Scientist: How does a nanobody grip a site where acidic side chains, arginines and hydrophobic groups lie close together? The target is a DUF4259 domain-containing protein from Intrasporangiaceae.

Target: MARVRTGPFENDDALDFLDQLEEAEPAERPVRVLRALRRVVGTEEYIDAPVMAEAVAAAAVVAASEDPEAVVGERYLPPWLDSDPLDVDEELEELASQALHRALRPDQNEWWELWEEAAATDDVTEVVSRYLEVFGD

Starting nanobody: QVQLQESGGGLVQAGGSLRLSCAASGTLNTSYIAGWYRQAPGKEREFVATIRSNGKTEYADSVKGRFTISRDNAKNTVYLQMNSLKPEDTAVYYCAVDNLGVVSTEYWGQGTQVTVSS

This is the structural model for those sequences.
Amino acid sequence: MARVRTGPFENDDALDFLDQLEEAEPAERPVRVLRALRRVVGTEEYIDAPVMAEAVAAAAVVAASEDPEAVVGERYLPPWLDSDPLDVDEELEELASQALHRALRPDQNEWWELWEEAAATDDVTEVVSRYLEVFGD
Amino acid sequence: QVQLQESGGGLVQAGGSLRLSCAASGTLNTSYIAGWYRQAPGKEREFVATIRSNGKTEYADSVKGRFTISRDNAKNTVYLQMNSLKPEDTAVYYCAVDNLGVVSTEYWGQGTQVTVSS
């Protein structure tokens, strides 16, 4: 039977973003992650689902870099993340936390609307909350 | 709705070859990941190989160099070519597909038995 996939890497936009990180120079990866997070933090404008999906994947990469246990069992975990995790500073950690909190706000959020249509908002909230715990939230 | 049907399993002597097929009924999204997983008695199901709609493949270390995953989009079918088979490869082999979107959906086949005799 069909099952809805709720992990942060289990969608097309996330996988495209991870491919881009894999192909990039390791030193450029934090910049790309920061850029993805900033697209959803601090704006009250409508956020398209691909933009949010990328930001959620970026935040999961930050969480996994701080605590590899956060991604144990996740499908499509990028192999480079284990050997070459990001250097996470306070700014990157704060932006990742803010992006995940924004993802859970329903207003002006196409990503959230799609989870409502799938009747899976409780499941995806549980997944996001697990990553927020890495950041002390 | 996608349904998956595996075929091509059977009994083979060590060192032999088999080709598994996974036919999908229904339409796969433009983006998907198809793969093979296996489960031997008393063991957990384990990853064998995947192929993404863009052609990117991944393999378990235990099968690299011996197994090849491929696809035929015209037939909506994914294949696993298994060469140099070992008794340790004995398992039920399952086909699975993640139909990728913003919200992705996973489908599984019923499984096909592969038995490798020493």
């Amino acid at each position: 039977m069909a099952r809805v996939r709720t992990g942060p890497f289990e969608n097309d936009d996330a996988l495209d973003f991870l491919d881009q990180l894999e192909e990039a120079e390791p030193a450029e990866r934090p910049v790309r992650v920061l850029r993805a997070l900033r697209r959803v933090v601090g704006t009250e404008e409508y956020i398209d689902a691909p933009v949010m999906a990328e930001a959620v994947a970026a935040a999961a990469v930050v969480a996994a870099s701080e605590d590899p246990e956060a991604v144990v069992g996740e499908r499509y975990l990028p192999p480079w993340l284990d050997s070459d995790p990001l250097d996470v500073d306070e700014e990157l950690e704060e932006l990742a936390s803010q992006a995940l909190h924004r993802a859970l706000r329903p207003d002006q959020n196409e990503w959230w609307e799609l989870w409502e249509e799938a009747a899976a908002t409780d499941d995806v909230t549980e997944v996001v909350s697990r990553y927020l715990e890495v950041f002390g939230d | 709705q996608v349904q998956l049907q595996e075929s091509g399993g059977g009994l083979v002597q060590a060192g032999g070859s088999l080709r598994l097929s996974c036919a999908a009924s229904g339409t796969l999204n433009t983006s998907y990941i198809a793969g093979w997983y296996r489960q031997a008695p008393g063991k957990e199901r384990e990853f064998v190989a995947t192929i993404r709609s863009n052609g990117k493949t991944e393999y378990a270390d235990s099968v690299k160099g011996r197994f090849t995953i491929s696809r035929d989009n015209a037939k909506n079918t994914v294949y696993l070519q298994m060469n140099s088979l070992k008794p340790e490869d004995t398992a039920v082999y399952y086909c699975a597909v993640d139909n990728l979107g913003v919200v992705s959906t996973e489908y599984w086949g019923q499984g096909t038995q592969v038995t490798v005799s020493s």

Colleague: It has to balance charge pairing and packing against the cost of displacing water. The structures and outcomes here are all computed, so they are plausible estimates rather than measurements. Numbering is sequential along each chain, and each step is compared with the best design so far, the baseline.

Scientist: Binder Ser104 lies against target Arg5 and hydrogen-bonds to the backbones of Arg5 and Glu10. What does S104D do?

Colleague: It ranks far lower, and no reliable complex emerges. A carboxylate probably suits this snug spot beside the target backbone poorly.

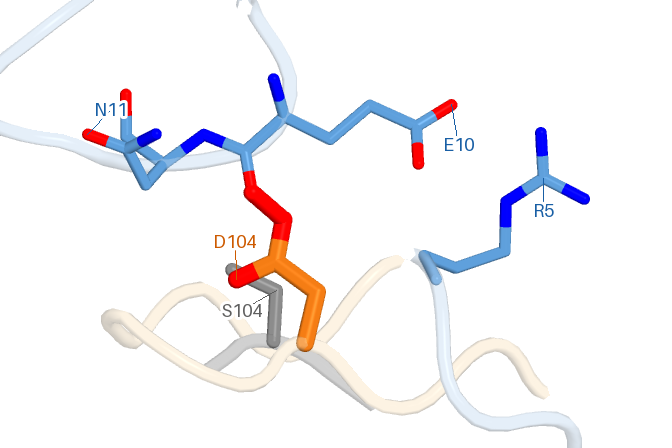
S104D near target Arg5, Glu10 and Asn11, with the old side chain gray, the new one orange and target residues blue. Throughout, dashed lines are the polar contacts of just the one model drawn; only those that persist from model to model count as bonds in the text.

Scientist: And R52K? Binder Arg52 touches target Leu15 and forms salt bridges with Asp12, Asp16 and Asp19.

Colleague: That is a poorer predicted binder. Lysine only grazes target Asp19, suggesting that arginine's broad, forked tip matters beyond its charge.

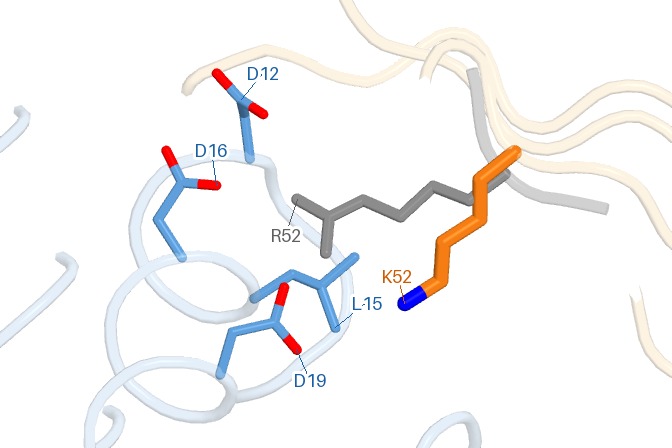
R52K beside target Asp12, Leu15, Asp16 and Asp19.

Scientist: What about S31D/S104I? Binder Ser31 hydrogen-bonds to target Asp12, and Ser104 to target Arg5 and Glu10.

Colleague: The pair is predicted to impair binding greatly, and the nanobody cannot be placed with confidence. Charge repulsion at 31 or bulk at 104 could be responsible.

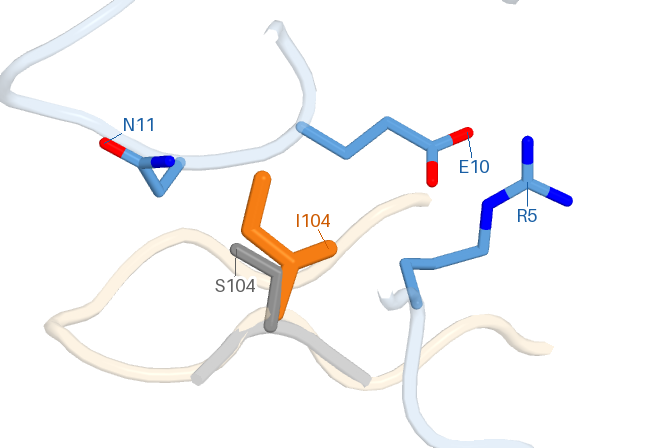
S104I with target Arg5, Glu10 and Asn11.

Scientist: Binder Glu106 makes salt bridges with target Arg5 and Arg75, plus a backbone bond to Arg3. How does E106L fare?

Colleague: It ranks higher and becomes the baseline. Leucine keeps the backbone bond and rests against target Arg5, while binder Phe47 and Glu58 take up target Arg75. That rearrangement may outweigh the lost salt bridges, which include binder Arg52's link to target Asp16.

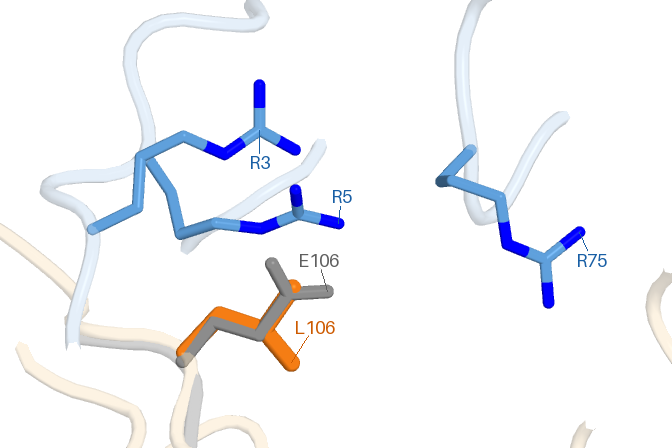
E106L among target Arg3, Arg5 and Arg75.

Scientist: Next door, binder Tyr107 leans on target Ala2. What happens with Y107L?

Colleague: The design ranks much lower, with no dependable binding arrangement. Perhaps the flat ring supports this strand edge in a way leucine cannot.

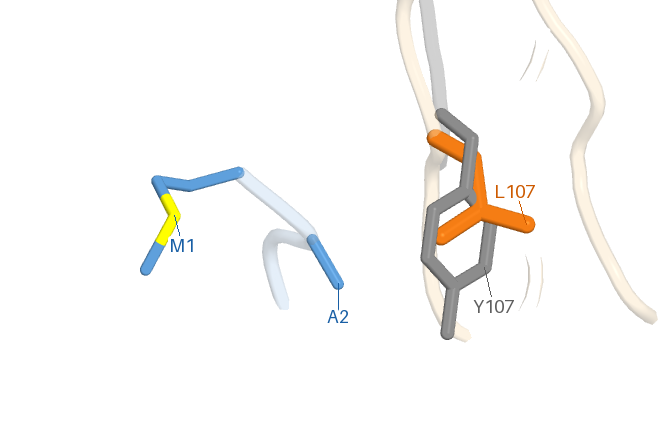
Y107L near target Met1 and Ala2.

Scientist: And V103I, where the binder's valine meets target Leu114 and Trp115?

Colleague: This mutation is predicted to improve binding and is kept. Isoleucine touches the same residues, and its extra carbon probably fills the hydrophobic patch more fully.

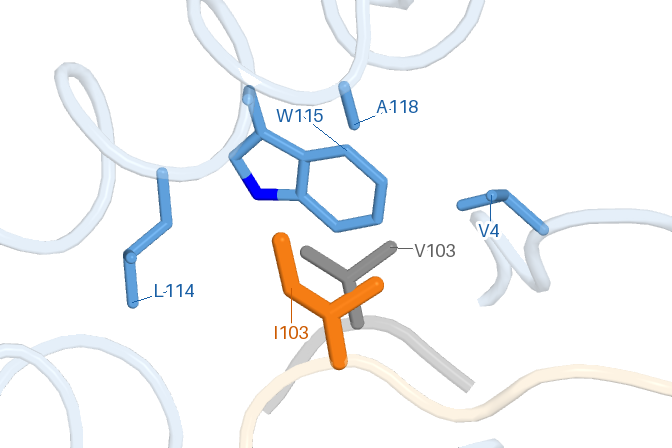
V103I with target Val4, Leu114, Trp115 and Ala118.

Scientist: Binder Leu28 has no consistent partner, while Val102 touches target Leu114. What comes of L28I/V102S?

Colleague: A better predicted binder, so both mutations carry forward. Ile28 also lacks a steady contact, and Ser102 just brushes target Asn11, Asp13 and Leu114. A small polar group may suit that partly polar rim, but this step cannot assign credit to either mutation.

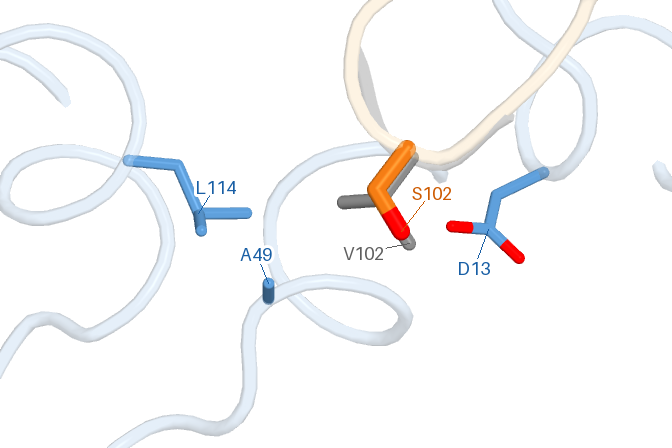
V102S near target Asp13, Ala49 and Leu114.

Scientist: Binder Ile33 sits against target Tyr76. How does I33M compare?

Colleague: It ranks far below the baseline, and its placement is uncertain. Flexible methionine may support the ring less well than compact, branched isoleucine.

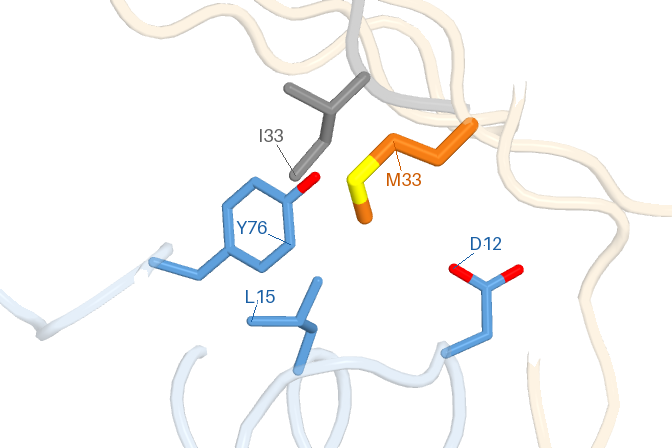
I33M beside target Asp12, Leu15 and Tyr76.

Scientist: What of L100T, at the binder leucine that contacts target Leu15?

Colleague: It is a much poorer predicted binder. Threonine instead touches target Asp12 and bonds to its backbone. Other polar contacts appear, but binder Ser31 and Trp108 lose hydrogen bonds to target Asp12 and Met1, respectively. The gains apparently cannot replace these and the hydrophobic contact.

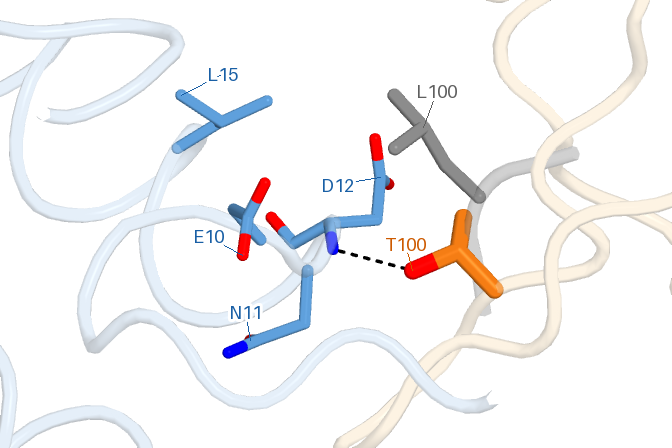
L100T with target Glu10, Asn11, Asp12 and Leu15.

Scientist: Binder Gly101 shares a backbone hydrogen bond with target Asp12. What does G101K bring?

Colleague: It is predicted to impair binding sharply, although lysine keeps that bond and forms salt bridges with target Asp12, Asp13 and Asp16. Binder Ser31 loses its bond to target Asp12, and binder Lys56 its bridge to target Glu22. The new pairs may not repay that disruption and the cost of shedding water.

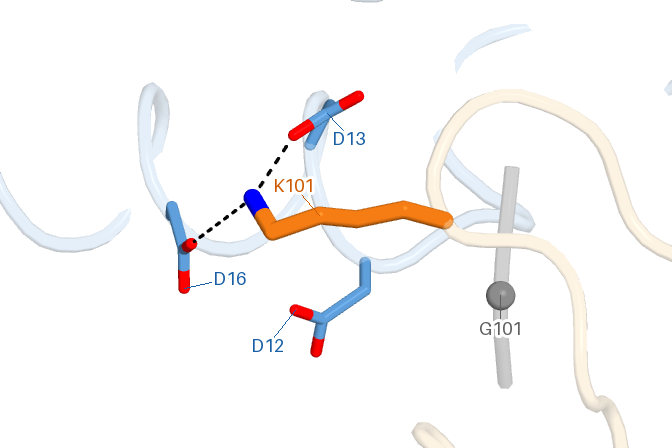
G101K near target Asp12, Asp13 and Asp16.

Scientist: S102V/L106E restores two starting residues. Binder Ser102 skims target Asn11, Asp13 and Leu114, and Leu106 contacts target Arg3 and Arg5. The result?

Colleague: It ranks far lower. Val102 meets target Leu114, and Glu106 bridges to target Arg3, Arg5 and Arg75. However, binder Phe47 and Glu58 release Arg75, and binder Asp98 approaches the like-charged target Glu10. This fits the earlier preference for Leu106, though valine may contribute.

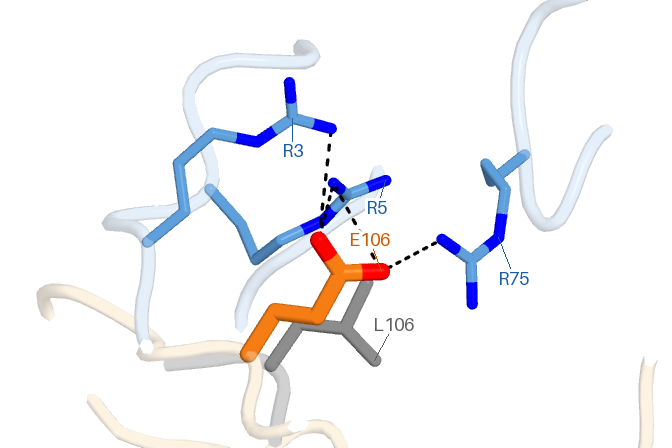
L106E among target Arg3, Arg5 and Arg75.

Scientist: How about I33M/E58D? Binder Ile33 touches target Tyr76, and Glu58 pairs with target Arg75.

Colleague: Together they give a far poorer predicted binder. Methionine still reaches Tyr76, but aspartate, probably too short, loses the salt bridge. Since I33M alone ranks far lower too, the cost of E58D is unclear.

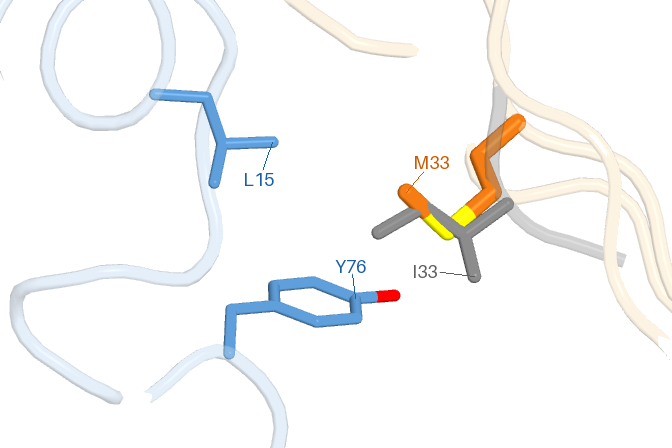
I33M with target Leu15 and Tyr76.

Scientist: Binder Thr50 makes only glancing contact with target Arg75. And T50Q?

Colleague: The ranking is essentially unchanged, so the baseline keeps threonine. Glutamine lightly touches target Arg75 and Tyr76, apparently adding little.

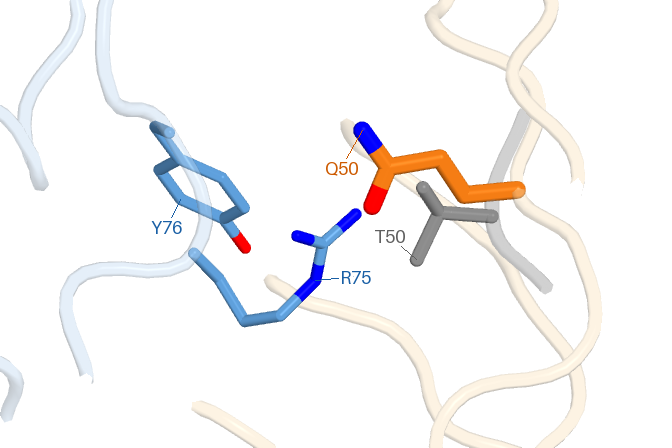
T50Q beside target Arg75 and Tyr76.

Scientist: What does I33L do to the binder position facing target Tyr76?

Colleague: It ranks much lower and yields no trustworthy complex. Leucine matches isoleucine in size, so together with methionine it suggests that branching close to the backbone matters here.

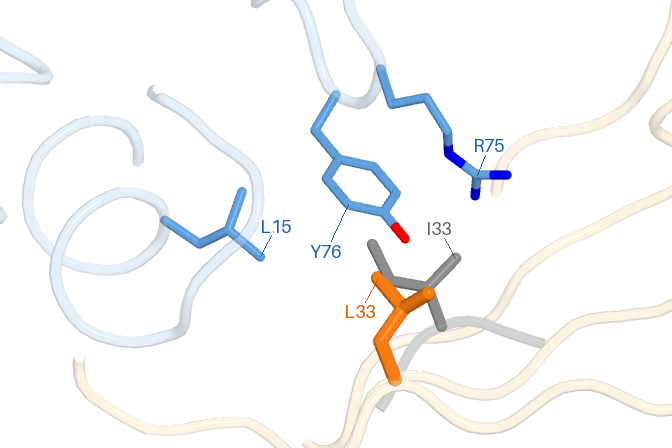
I33L near target Leu15, Arg75 and Tyr76.

Scientist: And S102N, replacing the binder serine that brushes target Asn11, Asp13 and Leu114?

Colleague: That is predicted to impair binding substantially. Asparagine settles against Leu114, while binder Asp98 comes close to target Glu10. The same approach of acids appears with S102V/L106E, so larger residues at 102 may shift the loop unfavorably.

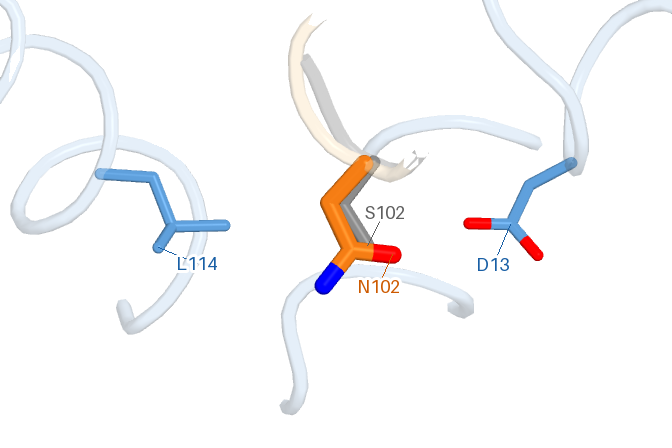
S102N with target Asp13 and Leu114.

Scientist: What about combining I33M/L100T, where the old residues touch target Tyr76 and Leu15, respectively?

Colleague: The combination ranks far lower, as each mutation does alone. Met33 retains Tyr76, but Thr100 only grazes target Asp12, and binder Asp98 loses its contacts with target Arg5 and its hydrogen bond to Tyr76. New polar contacts elsewhere seem insufficient to compensate.

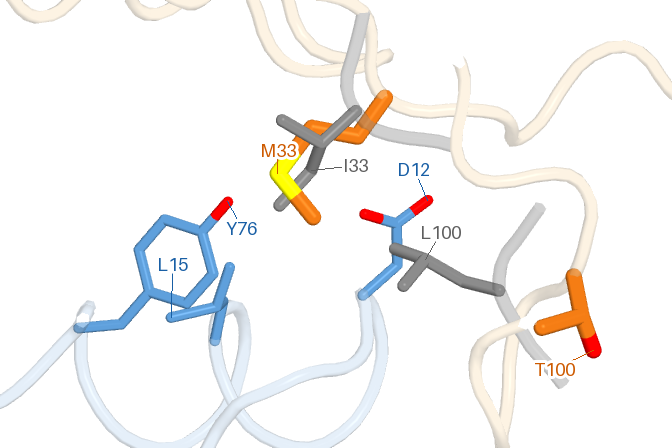
I33M/L100T near target Asp12, Leu15 and Tyr76, with the old binder laid onto the new pose.

Scientist: Which design comes out best overall?

Colleague: The one carrying L28I/V102S/V103I/E106L, a far better predicted binder than the start, with a confidently modelled interface.

Final nanobody: QVQLQESGGGLVQAGGSLRLSCAASGTINTSYIAGWYRQAPGKEREFVATIRSNGKTEYADSVKGRFTISRDNAKNTVYLQMNSLKPEDTAVYYCAVDNLGSISTLYWGQGTQVTVSS

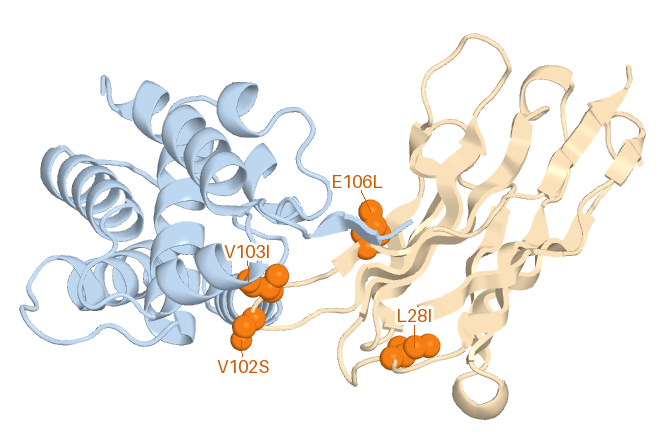
The final complex, with the target pale blue, the binder pale orange and side chains that differ from the start as orange spheres.

Scientist: So what does this target want from a binder?

Colleague: The predictions favor a CDR3 loop that runs along the target's N-terminal strand, with backbone bonds from binder Ser104, Leu106 and the adjoining Trp108 to target Arg5, Arg3 and Met1. On the binder, they favor small residues at 101, 102 and 104, leucine over glutamate at 106, and tyrosine at 107.

They also favor closely fitted hydrophobic side chains: binder Ile103 on target Leu114 and Trp115, binder Leu100 on target Leu15, and binder Ile33 on target Tyr76. Around these, binder Arg52 and Lys56 meet the target's acidic helix, while binder Glu58 and Asp98 pair with target Arg75 and Arg5.

The changes to avoid, by these predictions, are enlarging the small loop residues, swapping Ile33 or Arg52 for near relatives, and adding salt bridges at the expense of existing contacts.